The target was a DUF5615 domain-containing protein from Cytophagales.

Target sequence: MKILLDENVPKKLRFRLKSRLGVTEVQTVRDMGWTGRKNGELLGLLTLNGFNLLITIDKSLYKQQNLDNFSVTVVVLNVKTTRYEDIQPIFNQLFDTILSPPPGKVVILTPQ

Starting nanobody, numbered sequentially like the target: QVQLVESGGGLVQAGGSLRLSCAASESTLSNFGVGWFRQAPGPEREFVATINDDGSETYYRNSVKGRFTISRDNAKNTVYLQMNNMKPEDTAVYYCAAAERPYGTGGPSTDYWGQGTQVTVSS

All structures and outcomes below were predicted by a model, and none was measured experimentally.

## Variant 1

Gly33Val + Tyr59Thr + Gly106Gln, spanning the binder's three CDR loops, had a strongly negative predicted effect. In the parent, here the starting nanobody, Tyr59 in CDR2 lay against target Thr47 and Ser71. Gly33 in CDR1 grazed target Leu48, and Gly106 in CDR3 grazed target Glu25 and Gln27. The variant could not be placed reliably on the target. Losing the broad tyrosine ring or crowding Leu48 with a branched valine could each have been responsible.

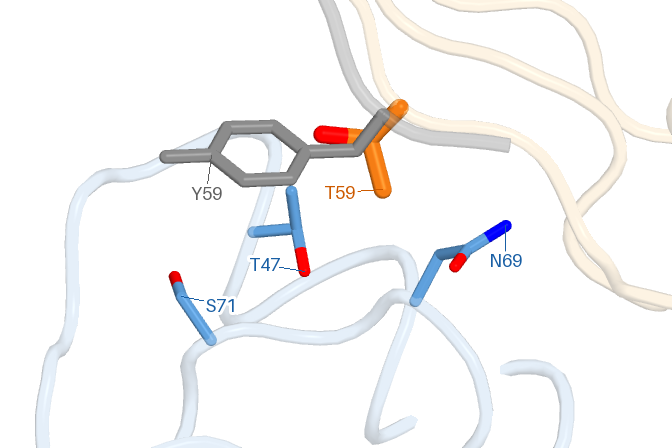
Tyr59Thr near target Thr47, Asn69 and Ser71, with the old side chain gray, the new one orange and target residues blue. In every panel, a dashed line is a polar contact in that particular model; some don't hold up in repeat predictions, and the text doesn't count them.

## Variant 2

Gly35Lys + Thr50Tyr + Ser109Leu was expected to be a much weaker binder. The parent's Gly35 (CDR1) and Thr50 (CDR2) both faced Leu48 on a target helix, while Ser109 (CDR3) brushed target Met32 and Trp34. No dependable complex emerged, possibly because lysine and tyrosine filled space that the leucine needed.

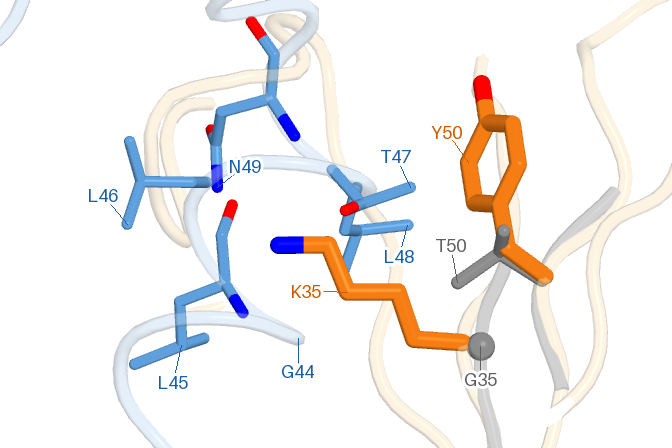
Gly35Lys + Thr50Tyr laid onto the parent's pose, beside target Gly44 through Asn49.

## Variant 3

Thr105Ser + Gly106Leu, both in CDR3, left predicted binding essentially unchanged. The original residues only skimmed target Glu25 and Gln27. Afterward, both remained marginally in contact with Glu25, and Leu106 also with target Thr24. This part of the loop seemed too loosely engaged for an added hydrophobic side chain to matter, and the parent was kept.

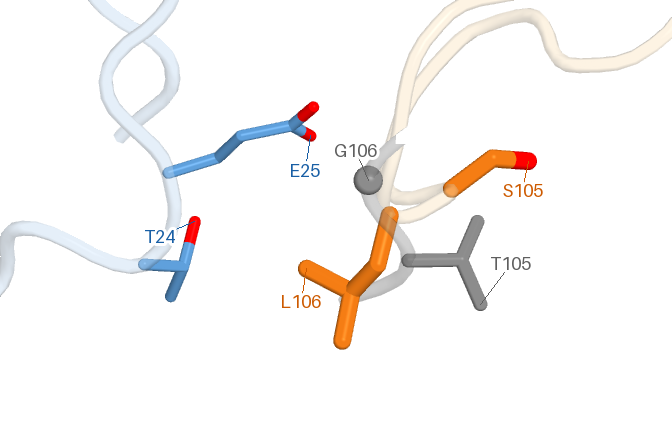
Thr105Ser + Gly106Leu near target Thr24 and Glu25, with the parent laid onto the new pose.

## Variant 4

For Gly33Lys + Pro102Trp, the predicted effect was strongly negative. Bulky side chains replaced the binder's glycine beside target Leu48 and a CDR3 proline that just reached target Glu25. The binding mode became uncertain. As in variant 1, crowding at position 33 was plausible, although the tryptophan could also have disturbed CDR3.

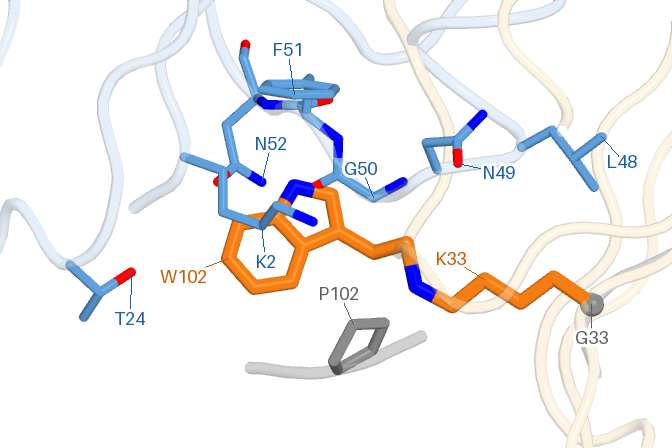
Gly33Lys + Pro102Trp laid onto the parent's pose, with target residues including Lys2, Thr24, Leu48 and Asn49.

## Variant 5

Gly107His + Ser109Tyr in CDR3 was expected to bind about as well as the parent. His107 gave up the glycine's faint contacts with target Gln27, Asp31 and Met32. Tyr109 engaged more than the serine had, resting against Gln27 and Met32 and hydrogen bonding to Gln27. Binder Arg101 also gained hydrogen bonds to the backbone of target Thr47 and Leu48. These added contacts brought no net predicted benefit, and the mutations were not retained.

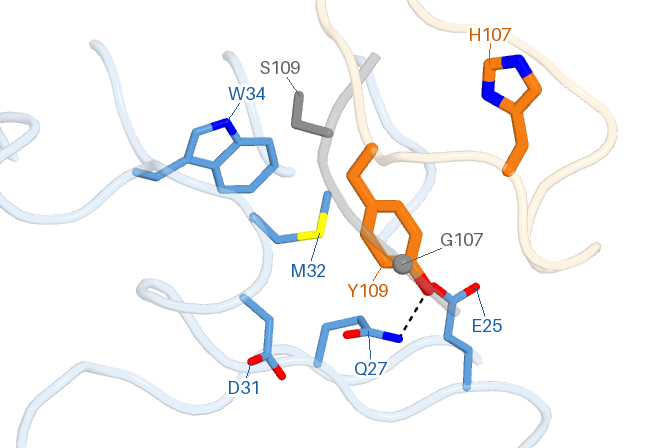
Gly107His + Ser109Tyr near target Glu25, Gln27, Asp31, Met32 and Trp34.

## Variant 6

Pro102Asp + Thr110Ser, also in CDR3, had a positive predicted effect and became the parent. Asp102 lost the proline's slight contact with target Glu25, and position 110 made no persistent contact before or after. Binder Arg101 gained a hydrogen bond to the backbone of target Leu48. Removing the rigid proline may have let the neighboring arginine settle, but similar bonding had brought no gain in variant 5, so the contacts explained the result only in part.

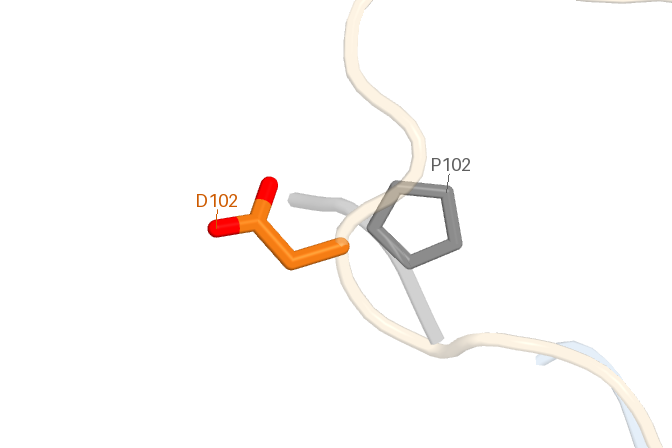
Pro102Asp, with no target residue close enough to be drawn.

## Variant 7

Tyr59Leu + Gly104Arg was expected to be a weaker binder than this new parent. Binder Tyr59 had covered target Thr47, Phe70 and Ser71, whereas leucine reached only Thr47. Position 104 in CDR3 stayed clear of the target, and binder Arg101 lost its hydrogen bond to the target backbone. The reduced coverage suggested that an aliphatic side chain could not stand in for the flat ring.

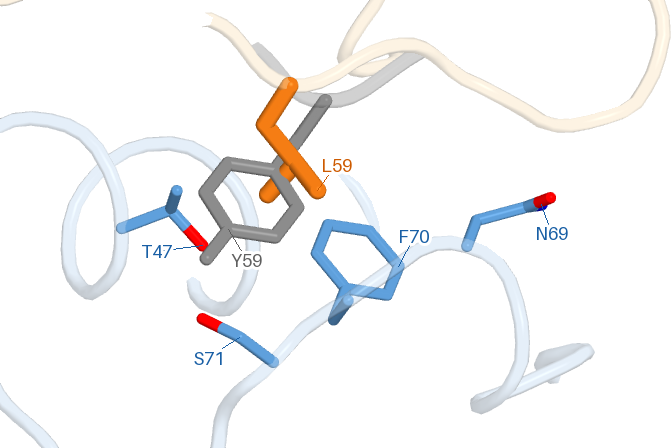
Tyr59Leu near target Thr47, Asn69, Phe70 and Ser71.

## Variant 8

The predicted effect of Arg101Phe + Tyr103Lys in CDR3 was negative. Phenylalanine could not reproduce the arginine's hydrogen bond to the backbone of target Leu48, and only brushed target Lys2 and Thr47 through Gly50. Lys103 lost the tyrosine's packing against target Glu25 and formed no lasting salt bridge in exchange. Binder Ala99 also lost contact with target Asn49. Any of these losses could have contributed.

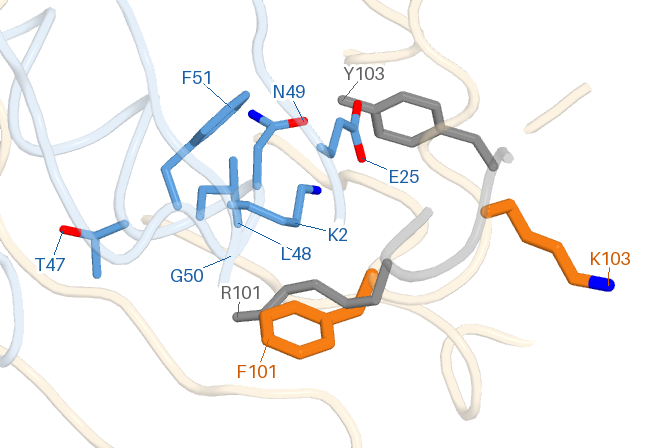
Arg101Phe + Tyr103Lys near target Lys2, Glu25 and Thr47 through Phe51.

## Variant 9

Arg101Phe + Pro108His likewise gave a binder expected to be weaker. This time Phe101 rested against target Asn49, and His108 against target Met32, where the proline had only grazed Asp31 and Met32. Binder framework residue Arg45 gained contact with target Glu41. The shared mutation in variants 8 and 9 suggested that arginine suited the polar end of the target helix better than a nonpolar ring did.

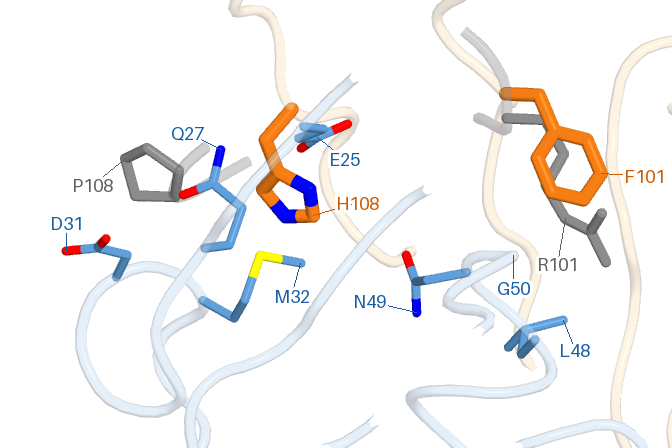
Arg101Phe + Pro108His near target residues including Asp31, Met32, Leu48 and Asn49.

## Variant 10

Gly33Ala + Gly104Arg + Asp111Val had a roughly neutral predicted effect, and the parent was kept. The Ala33 methyl group made firmer contact with target Leu48 than glycine had, while Arg104 remained unengaged. In CDR3, Val111 traded the aspartate's hydrogen bond to target Asn49 for hydrophobic contact with target Leu45. Binder Arg101 also lost its hydrogen bond. Added packing and lost polar contacts may have offset one another.

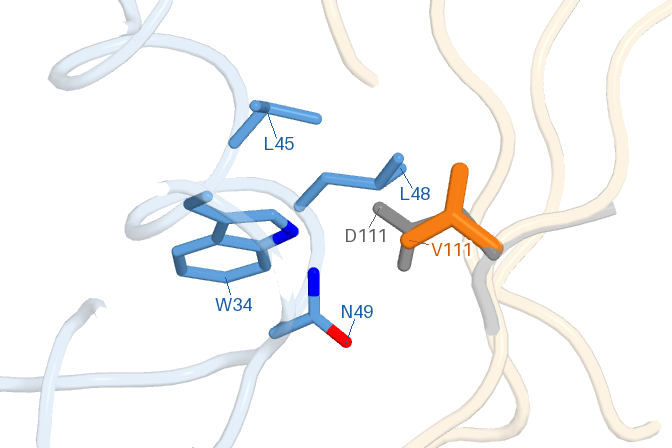
Asp111Val near target Trp34, Leu45, Leu48 and Asn49.

## Variant 11

With Tyr59His + Arg101Tyr, the nanobody was expected to be a far weaker binder. A smaller, more polar ring replaced the one covering target Thr47, Phe70 and Ser71, and the arginine bonded to the target's Leu48 backbone was removed. The resulting complex was too uncertain to assign contacts, and either mutation could have been the cause.

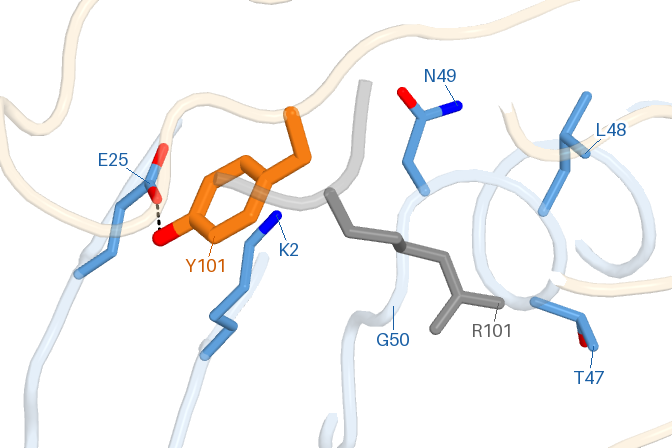
Arg101Tyr near target Lys2, Glu25 and Thr47 through Gly50.

## Variant 12

Tyr59Ile + Gly104Asp had a negative predicted effect. Like leucine, Ile59 kept contact with target Thr47 but lost Phe70 and Ser71. Asp104, like the glycine, did not engage the target, and a new backbone hydrogen bond between binder Arg45 and target Glu41 was not enough to compensate. The repeated pattern suggested that position 59 needed shape and reach as well as hydrophobicity.

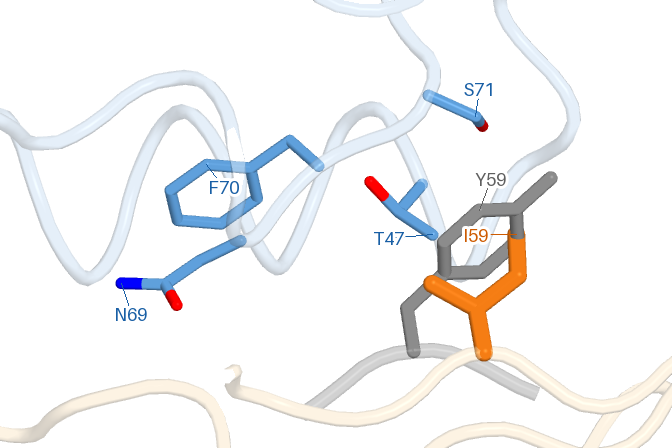
Tyr59Ile near target Thr47, Asn69, Phe70 and Ser71.

## Variant 13

A large negative effect was predicted for Gly33Glu + Asp111Gln. The mutations introduced a charge beside hydrophobic target Leu48 and lengthened and neutralized the binder side chain that had bonded to target Asn49. No reliable binding mode was found. Glutamate thus joined valine and lysine in suggesting that position 33 had little room beyond alanine, although none was tested alone.

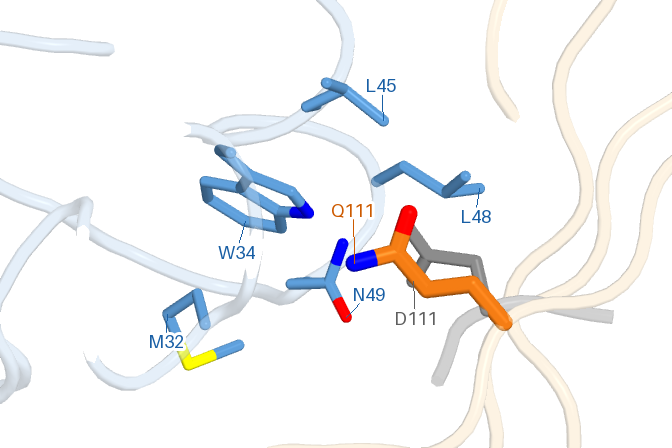
Asp111Gln near target Met32, Trp34, Leu45, Leu48 and Asn49.

## Variant 14

Tyr59Phe + Tyr103Pro + Gly107Thr was expected to be a stronger binder and replaced the parent. Phe59 preserved the ring's contacts with target Thr47, Phe70 and Ser71 and added Asn69, suggesting that the hydroxyl was dispensable. In CDR3, Pro103 lost the packing against target Glu25, and Thr107 lost a faint contact with target Gln27.

Elsewhere, binder Asn62 gained contact with target Asp68, and binder Asp111 exchanged its hydrogen bond to target Asn49 for a salt bridge with target Arg37. Better ring packing and a rearranged CDR3 could both have helped.

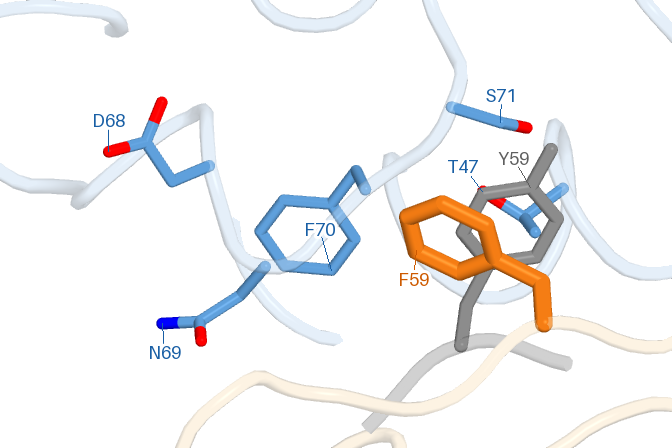
Tyr59Phe near target Thr47 and Asp68 through Ser71.

## Variant 15

Against this parent, Gly35Thr + Arg101Met + Ser109Gly had a sharply negative predicted effect. The original residues made only light contacts: Gly35 with target Leu48, Arg101 with target Leu48 through Gly50, and Ser109 with target Met32. Even so, the variant lacked a credible docked structure. Crowding at position 35, loss of the arginine's charge and added loop flexibility were all possible reasons.

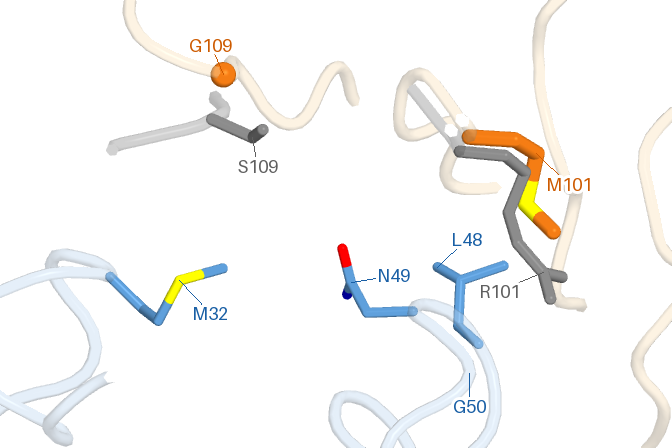
Arg101Met + Ser109Gly laid onto the parent's pose, near target Met32, Leu48, Asn49 and Gly50.

## Variant 16

Thr50Asn + Phe59Asn + Arg101Asp was expected to be a much weaker binder. Polar amides replaced the threonine that lay against target Thr47 and Leu48 and the ring that spanned target Thr47 and Asn69 through Ser71, while the charge at binder position 101 was reversed. The variant's position on the target was unresolved, consistent with the loss of nonpolar surface in CDR2, though the charge reversal may also have mattered.

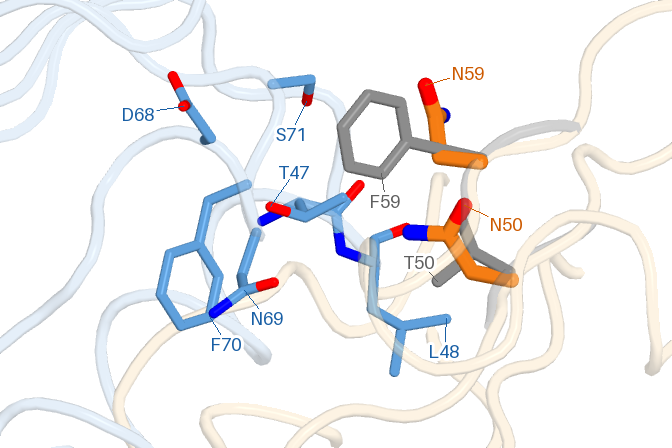
Thr50Asn + Phe59Asn laid onto the parent's pose, near target Thr47, Leu48 and Asp68 through Ser71.

## Variant 17

The predicted effect of Gly33Ala + Gly104Arg was positive, and both mutations were kept. Ala33 touched target Leu48 only lightly, as glycine had, and position 104 still made no lasting contact. The contacts therefore did not explain the gain, though replacing glycines may have steadied the loops. The same pair had been neutral alongside Asp111Val in variant 10, but the different parent prevented attributing that contrast to the valine.

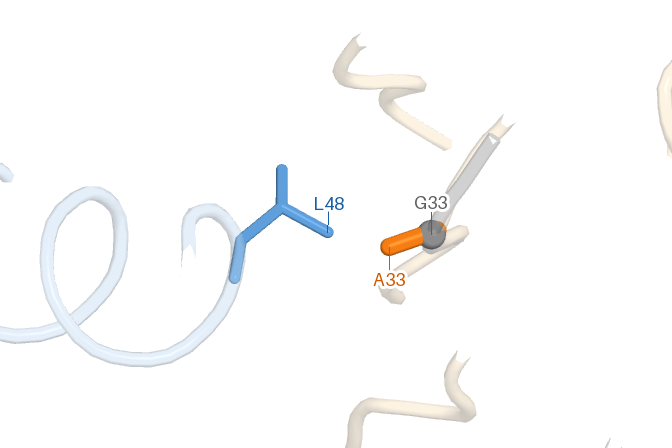
Gly33Ala beside target Leu48.

## Final design and target preferences

Variant 17 was the best design overall and was expected to be a far stronger binder than the starting nanobody. It carried Gly33Ala + Tyr59Phe + Pro102Asp + Tyr103Pro + Gly104Arg + Gly107Thr + Thr110Ser, and its interface was predicted with confidence.

Final sequence: QVQLVESGGGLVQAGGSLRLSCAASESTLSNFAVGWFRQAPGPEREFVATINDDGSETFYRNSVKGRFTISRDNAKNTVYLQMNNMKPEDTAVYYCAAAERDPRTGTPSSDYWGQGTQVTVSS

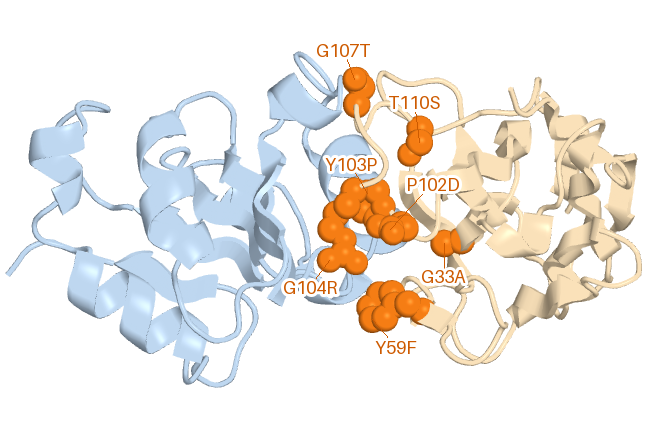
The final complex, with the target pale blue, the binder pale orange and side chains that differ from the start as orange spheres.

The predictions favored a largely nonpolar surface against the target helix bearing Gly44, Leu45, Thr47 and Leu48. Binder framework residues Phe37, Phe47 and Trp113 supplied it, together with Thr50 and Ala99. Beside target Leu48, small binder residues were preferred: alanine or glycine at 33, glycine at 35 and threonine at 50. Binder position 59 favored a six-membered aromatic ring, with phenylalanine spanning target Thr47 and Asn69 through Ser71.

Around this core, binder Asp111 paired with target Arg37 and Trp34, binder Arg61 and Asn62 met target Asn69, binder Pro43 and Glu44 met target Lys38, and binder Pro108 lay against target Asp31 and Met32. The predictions also favored keeping binder Arg101, despite its modest final contacts, whereas extra contact with target Gln27 brought no evident benefit.

Because mutations were always combined, these preferences remained inferences. The predictions argued most consistently against bulky or charged side chains facing target Leu48, aliphatic or small polar residues at binder position 59, and replacement of binder Arg101.